Substitutions in an antibody Fv against a YopX domain protein

The target was a YopX protein domain-containing protein from Bacillales, possibly a single domain of it.

Target sequence: MKNIKILKKGHVLENGSLFDETFGYGGDEYDSFIVQYDQEGTEHLFTGIIYDCYENGNLASYYVVKDGIKHGEMVQYYLNGQVKEIKYLNNNLLEGPQKE

Starting Fv, with VH and VL each numbered sequentially: VH: EVQLQQSGAELVKPGSSVKISCKTSGDTFTSATINWVKQSHGKSLEWIGNIFPFTGTTRYNQKFKGKATLTVDKSSSTAYIQLNSLTSEDSAVYYCARTRVSINLPPIEGFDYWGQGTTLTVSS VL: DIVMTQSPASLSASVGDTVTITCRASEFIRRKVTWYQQKQGGSPQLLVYAASNLADAVPSRFSGSGSGTQFSLKINRLQPEDFGTYYCQHYVPIGTAFGGGTKLEIK

Modelled complex:
Amino acid sequence: MKNIKILKKGHVLENGSLFDETFGYGGDEYDSFIVQYDQEGTEHLFTGIIYDCYENGNLASYYVVKDGIKHGEMVQYYLNGQVKEIKYLNNNLLEGPQKE
Amino acid sequence: EVQLQQSGAELVKPGSSVKISCKTSGDTFTSATINWVKQSHGKSLEWIGNIFPFTGTTRYNQKFKGKATLTVDKSSSTAYIQLNSLTSEDSAVYYCARTRVSINLPPIEGFDYWGQGTTLTVSS
Amino acid sequence: DIVMTQSPASLSASVGDTVTITCRASEFIRRKVTWYQQKQGGSPQLLVYAASNLADAVPSRFSGSGSGTQFSLKINRLQPEDFGTYYCQHYVPIGTAFGGGTKLEIK
């Protein structure tokens, strides 16, 4: 595995966005980009950290998004807080499909 | 298997309040939002609002602000709608329905499971 | 606010027919349309999401199509269990609008 640094859990929880139904796909004709809907129902390309939690509130996973594209690490944790998996994502949907 | 079980039919007087429950089973309660939908006289469907059980965050259709209050009890995996100041226009079937929330999959853009409906009759 | 206009309001057809129900959005919504079936006495059931994706366990004789402002639900080889009311929906997570419904009756 290449030397991929991961964010501290505290940073993710403090500075990231908890995944909920306001996230979706949109931004172009093919709905290619990660977007978040505002209170007026307008979609916006998302940039930031998206995370989810186990039912007890412990961090379950996160990934990094830039201009609506997953770009950087994706990290999964066990319920006990140990790292389960780290992936590096290079989502090229912004440039159009390379593979369907 | 995911199931949403609603409380039974209600017959109430104008001006009163009612609380309808929606108990979920077969999936993690906090991995979905619960939506409430009004169906008047077997006709059009109206979205009332939703609640995300993990955070308790609510969203309301402006038409139903002040009429409806959405809550959850995570310990019993139950969502509630309270309807206030009832009039005959509130007589309808009320549904709960869920939207799956999954960080690792594209969201299903819609309501994938529905409760059986709760008939509310407001009569003087 | 987005308005979804369904047509026809009602439709009579025979078993074995192919029928098409349409839904028009008041503005451009790409593929953000979901279809439901509600049988007499039952709850709505998810049929199609994102304009053309069949929900689990939905028979392949159902298909959704469209993009932009015009959308269709097609039912091939109509079966007795298919009659009921069909609704389109513009799905937005913080607000949603349903079409007025199309009642499908067996002739």

Every structure and binding outcome described here was computed, not measured.

1. Methionine in place of VH Ile103, in CDR-H3, left predicted binding unchanged. Isoleucine lay against target Phe19, Ile50, Tyr51, Asp52 and Tyr63. The more flexible methionine kept that largely hydrophobic patch and also reached Tyr62, to no evident advantage. The starting design remained the current lead.

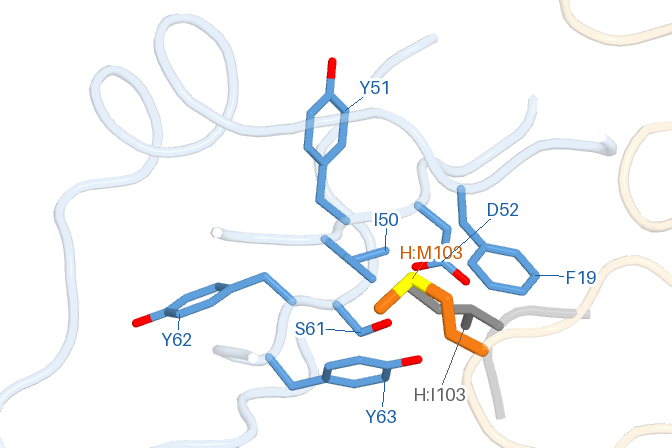
Methionine in place of VH Ile103 near target Phe19, Ile50 and Tyr63, with the old side chain gray, the new one orange and target residues blue. The close-ups each come from a single predicted structure, whose polar contacts are dashed; only those that persist from model to model count as bonds in the text.

2. Glutamate in place of VH Ile108, in CDR-H3, made no predicted difference and was not kept. Isoleucine had no steady contact, whereas glutamate hydrogen-bonded to the backbone of target Tyr25. Losses elsewhere, including that between VH Val101 and target Glu21, may have offset the new bond.

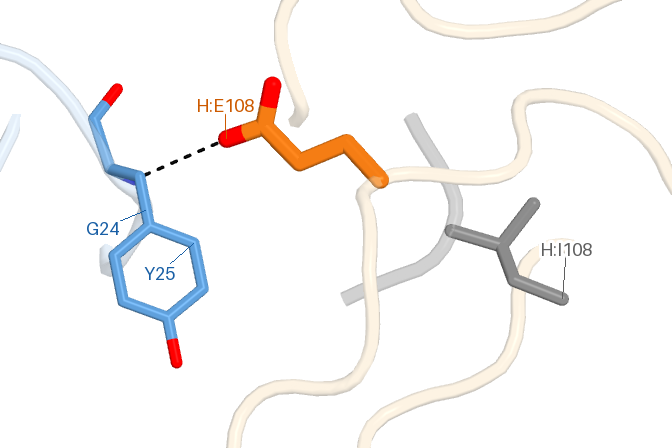
Glutamate in place of VH Ile108, with target Gly24 and Tyr25.

3. Alanine in place of VH Phe54, in CDR-H2, gave a predicted loss. The ring had rested against target Leu18 and Cys53, while alanine made no lasting contact. This hydrophobic spot probably needed a large side chain to cover it.

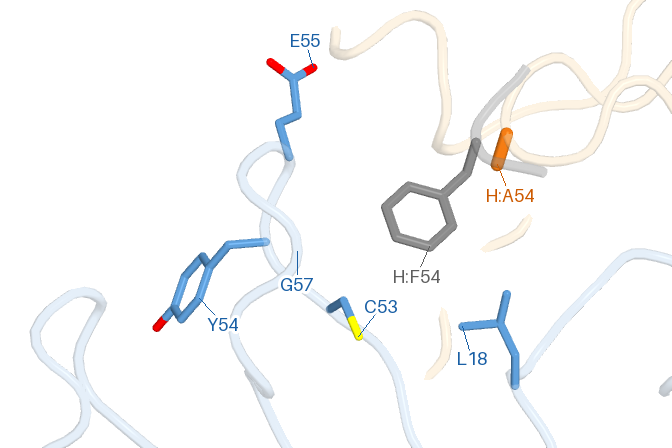
Alanine in place of VH Phe54, with target Leu18 and Cys53.

4. Asparagine in place of VH Thr57, in CDR-H2, gave a predicted gain and became the current lead. Threonine had no steady partner, and asparagine only grazed target Glu21. The benefit may have been indirect: VH Phe54 reached target Gly57, VL Arg30 bonded to the target Asp28 backbone, and VL Lys32 met target Asp31, although some other contacts lapsed.

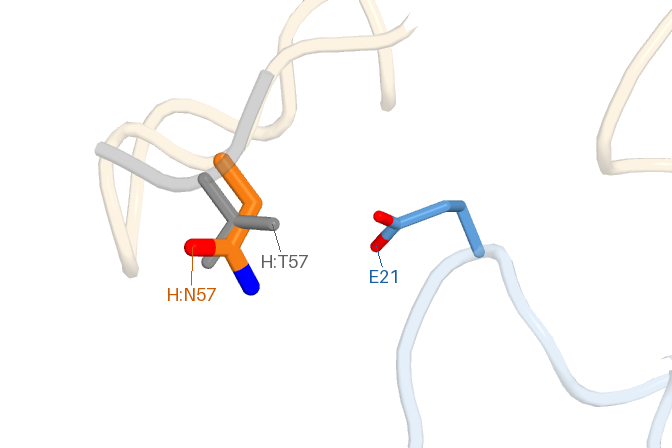
Asparagine in place of VH Thr57, with target Glu21.

5. With histidine in place of VL Arg31, in CDR-L1, predicted binding held level and the current lead stood. Arginine had only brushed target Glu29 and Asp31; histidine lay against both and hydrogen-bonded to Asp31. Its neighbours VL Arg30 and Lys32 lost their newly gained contacts, perhaps cancelling the benefit.

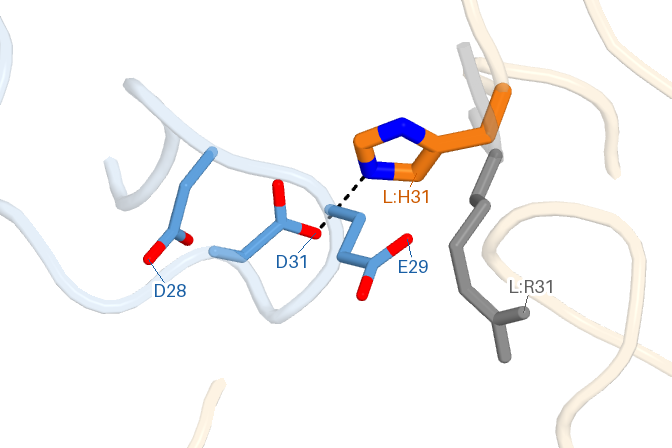
Histidine in place of VL Arg31, with target Glu29 and Asp31.

6. The mutant with glutamine in place of VH Phe52, in CDR-H2, was predicted to bind more weakly. Phenylalanine had lain against target Asp20, but glutamine only skimmed Leu18, Asp20 and Glu21. Even beside acidic residues, a broad ring apparently served better than a flexible amide.

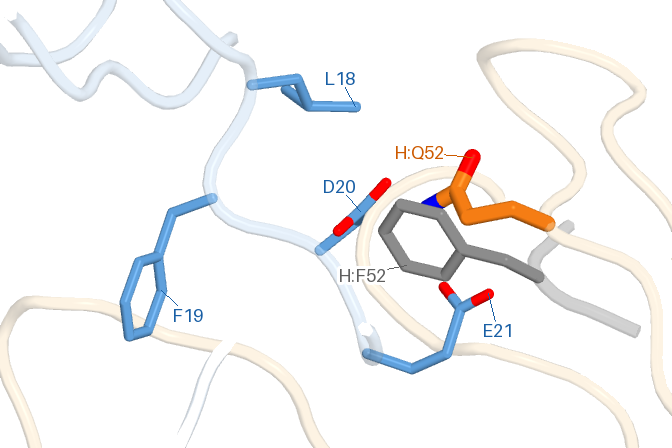
Glutamine in place of VH Phe52, with target Leu18, Asp20 and Glu21.

7. Tyrosine in place of VH Ile103 brought a predicted loss. It retained target Phe19, Asp52 and Tyr63 and hydrogen-bonded to Ser61, but gave up Ile50 and Tyr51. The rigid ring seemed to fit the patch less fully than an aliphatic chain.

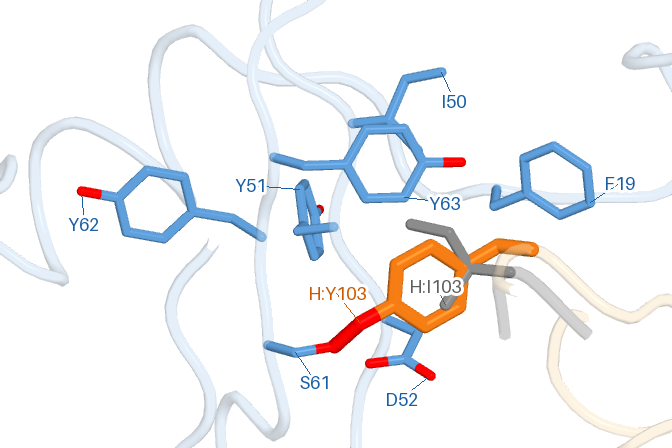
Tyrosine in place of VH Ile103, with target Phe19, Ile50, Tyr51 and Ser61.

8. Isoleucine in place of VH Ser102, in CDR-H3, was predicted to be neutral and was set aside. Both side chains made only glancing contact with target Phe19, so the added hydrophobic bulk apparently found little to bury.

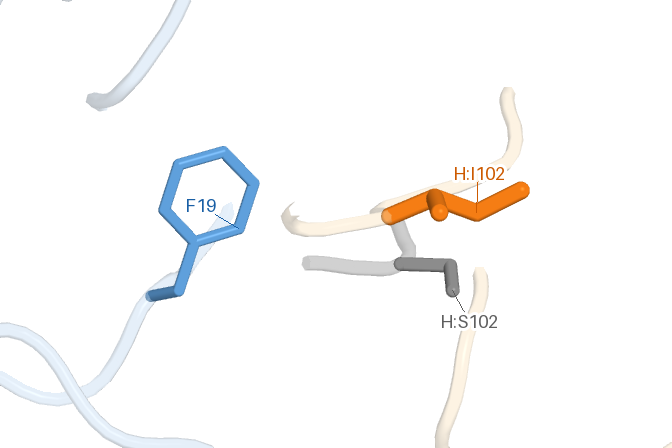
Isoleucine in place of VH Ser102, with target Phe19.

9. Methionine in place of VH Ile103, now alongside VH Asn57, produced a predicted gain and became the current lead. It kept all of isoleucine's partners, added target Ser61 and Tyr62, and hydrogen-bonded through its backbone to Tyr63. A flexible chain may have filled the patch more fully here, though mutant 1 showed that the benefit depended on context.

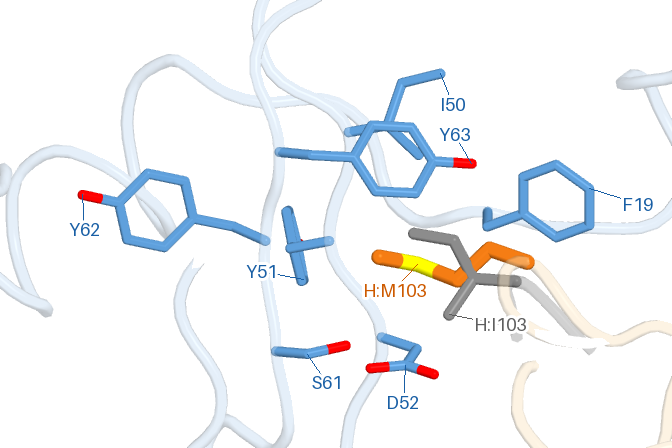
Methionine in place of VH Ile103, with target Phe19, Ser61, Tyr62 and Tyr63.

10. Phenylalanine in place of VH Asn57, together with lysine in place of VL Arg30 in CDR-L1, caused a large predicted loss. Phenylalanine, like asparagine, only grazed target Glu21. Lysine preserved the salt bridges to target Asp31 and Glu43, but lost arginine's contact with Glu29 and its bond to the Asp28 backbone. Arginine's broader hydrogen-bonding group may have mattered, but the two effects could not be separated.

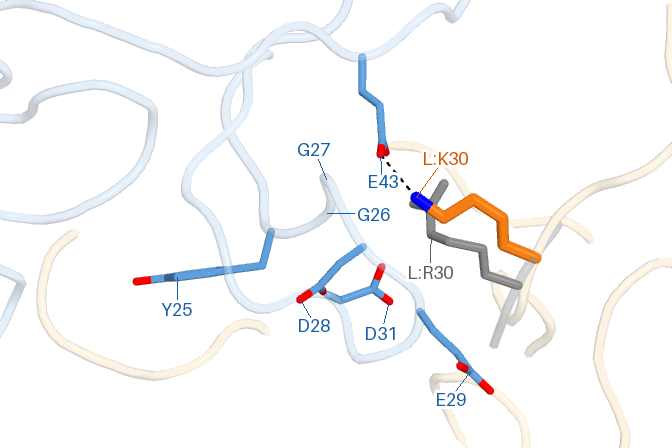
Lysine in place of VL Arg30, with target Asp28, Glu29, Asp31 and Glu43.

11. The mutant with arginine in place of VH Pro107 and glutamate in place of VH Ile108, both in CDR-H3, was predicted to bind more tightly and became the current lead. Proline had rested on target Tyr25; arginine lightly touched Tyr25, Tyr30 and Asp31, and glutamate brushed Phe23, Gly24 and Tyr25 where isoleucine had no steady contact.

Such light contacts suggested an indirect effect, perhaps a resettled loop. The VH Ser102 backbone bonded to target Tyr25, and VH Asn57 bonded to target Glu21 as VH Arg59 lost its salt bridge there. VH Met103 gave up its contact with target Tyr62 and its bond to Tyr63.

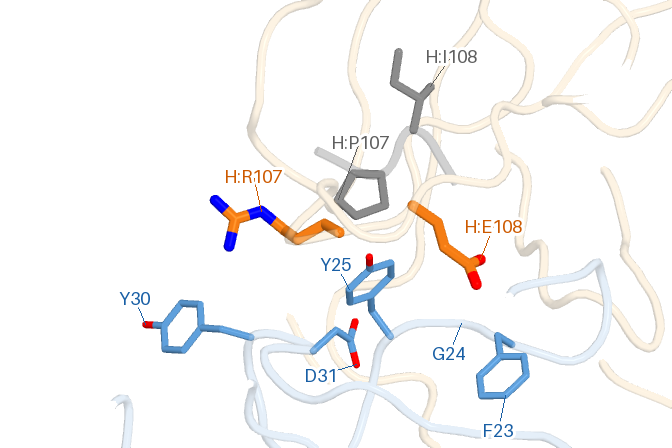
Arginine and glutamate in place of VH Pro107 and Ile108, with target Phe23, Gly24, Tyr25, Tyr30 and Asp31.

12. Isoleucine in place of VH Glu108, a reversion, led to a predicted loss. The light contacts with target Phe23 to Tyr25 vanished, as did the bond from VH Asn57 to target Glu21. Glutamate, neutral in mutant 2, therefore contributed in this setting, possibly by steadying the loop beside VH Arg107.

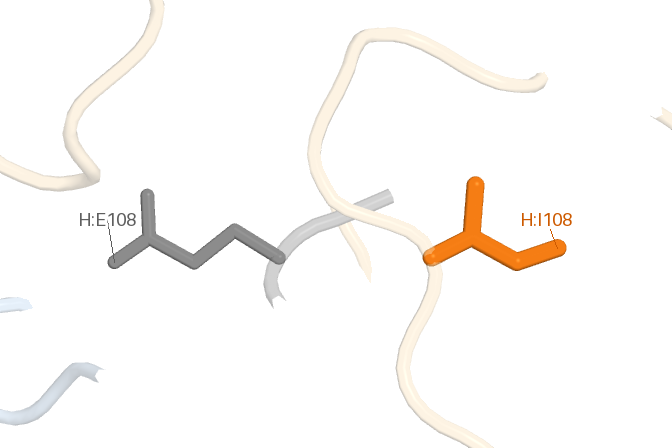
Isoleucine in place of VH Glu108, with the old binder laid onto the new pose and no target residue close enough to draw.

13. With lysine in place of VH Asn57 and tryptophan in place of VL Arg31, the mutant was predicted to bind far more weakly. Despite its opposite charge, lysine scarcely met target Glu21, and asparagine's hydrogen bond was gone. Arginine had lain against target Glu29 and Tyr30; tryptophan kept Tyr30 and bonded to the Glu29 backbone. The backbones of VH Ser102 and Met103 also released target Tyr25. Either substitution could have been responsible.

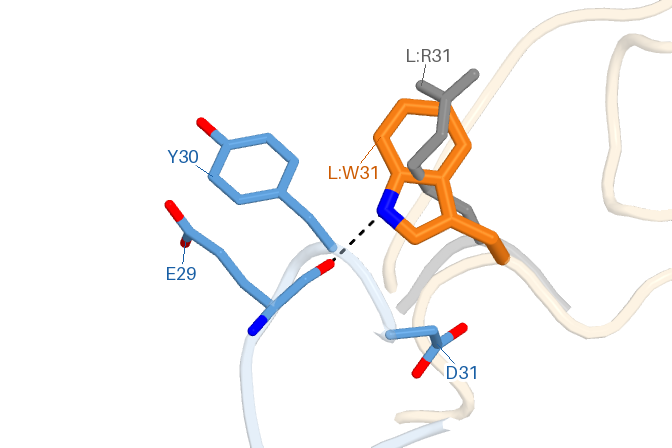
Tryptophan in place of VL Arg31, with target Glu29, Tyr30 and Asp31.

14. Threonine in place of VL Val92, in CDR-L3, left predicted binding about the same and was not adopted. Similar in shape but more polar, it loosened valine's contact with target Tyr37, and VL Lys32 lost its bond to that tyrosine. These contacts seemed to have some slack.

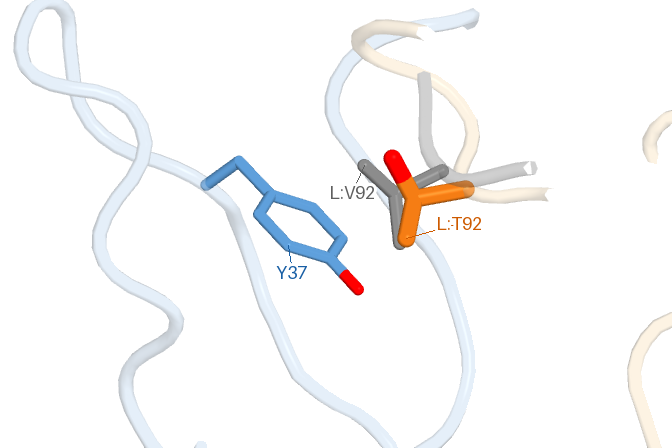
Threonine in place of VL Val92, with target Tyr37.

15. Tyrosine in place of VH Ser102 plus serine in place of VL Ile94, in CDR-L3, yielded a predicted loss. Tyrosine only skimmed target Phe19, and the backbone bond from VH position 102 to target Tyr25 disappeared. The small serine retained little of isoleucine's contact with target Tyr37 and Gly41. Both changes were plausible causes, and neither was tested alone.

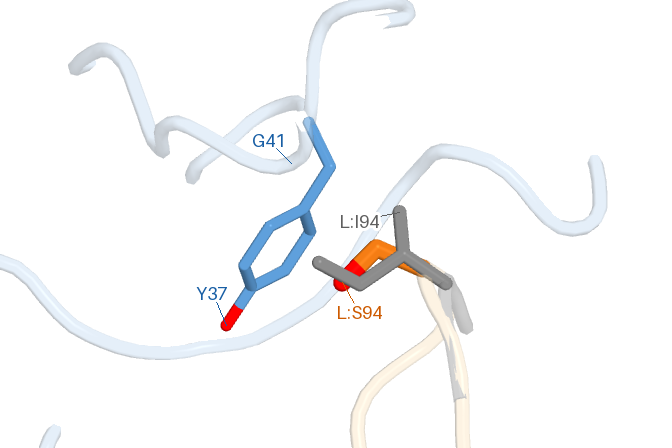
Serine in place of VL Ile94, with target Tyr37 and Gly41.

16. Tyrosine in place of VH Val101, in CDR-H3, was predicted to weaken binding. Valine had fitted against target Phe19 and Asp20, whereas tyrosine kept only Phe19. VH Asn57 lost target Glu21, and the VH Met103 backbone exchanged target Tyr25 for Tyr63, suggesting that the bulky ring shifted the fit.

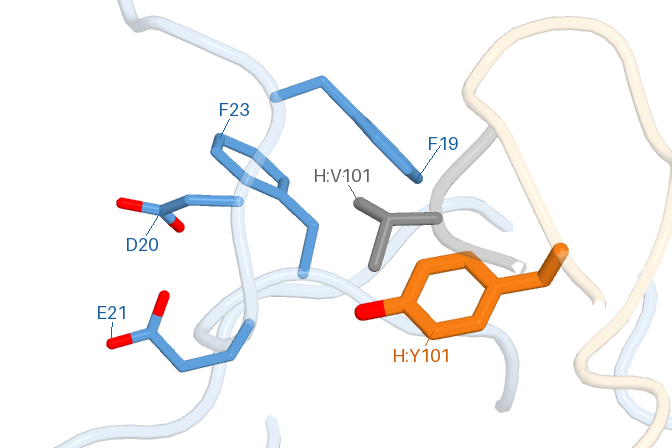
Tyrosine in place of VH Val101, with target Phe19, Asp20, Glu21 and Phe23.

Mutant 11 was the best design overall, carrying VH Asn57, Met103, Arg107 and Glu108 with VL unchanged. Its interface was modelled with confidence, and it was predicted to bind far more tightly than the starting Fv.

Final sequence: VH: EVQLQQSGAELVKPGSSVKISCKTSGDTFTSATINWVKQSHGKSLEWIGNIFPFTGNTRYNQKFKGKATLTVDKSSSTAYIQLNSLTSEDSAVYYCARTRVSMNLPREEGFDYWGQGTTLTVSS VL: DIVMTQSPASLSASVGDTVTITCRASEFIRRKVTWYQQKQGGSPQLLVYAASNLADAVPSRFSGSGSGTQFSLKINRLQPEDFGTYYCQHYVPIGTAFGGGTKLEIK

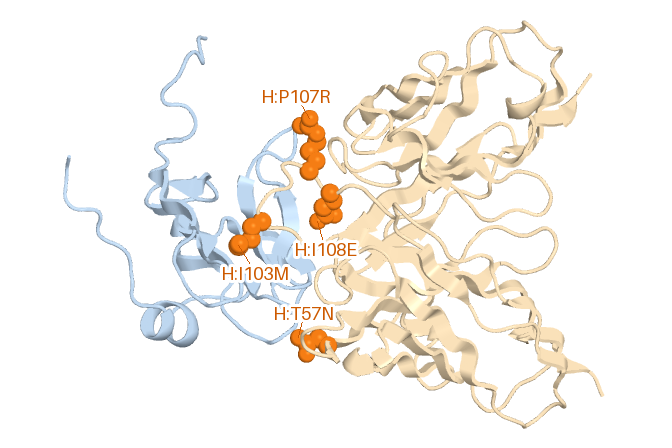
The final complex, with the target pale blue, the binder pale orange and side chains that differ from the start as orange spheres.

The predictions favored a flexible hydrophobic side chain at VH 103 for the target patch around Phe19, Ile50 and Tyr63, with a compact valine at VH 101. In CDR-H2 they favored phenylalanine at 54 over target Leu18 and Cys53, phenylalanine at 52 against Asp20, and asparagine at 57 beside Glu21. Glutamate at VH 108 helped in the company of Arg107, with the CDR-H3 backbone bonding to target Tyr25.

In VL, the favored design kept Arg30 facing the target's acidic Asp31 and Glu43, Lys32 bonding to the target Tyr25 backbone, and Val92, Pro93 and Ile94 around target Tyr37. Histidine at VL 31, threonine at VL 92 and isoleucine at VH 102 were tolerated without gain.

The predictions argued against tyrosine at VH 101 or 103, alanine at VH 54 and glutamine at VH 52. The largest predicted losses came from replacing VH Asn57 together with either CDR-L1 arginine, so those residues were safest left in place.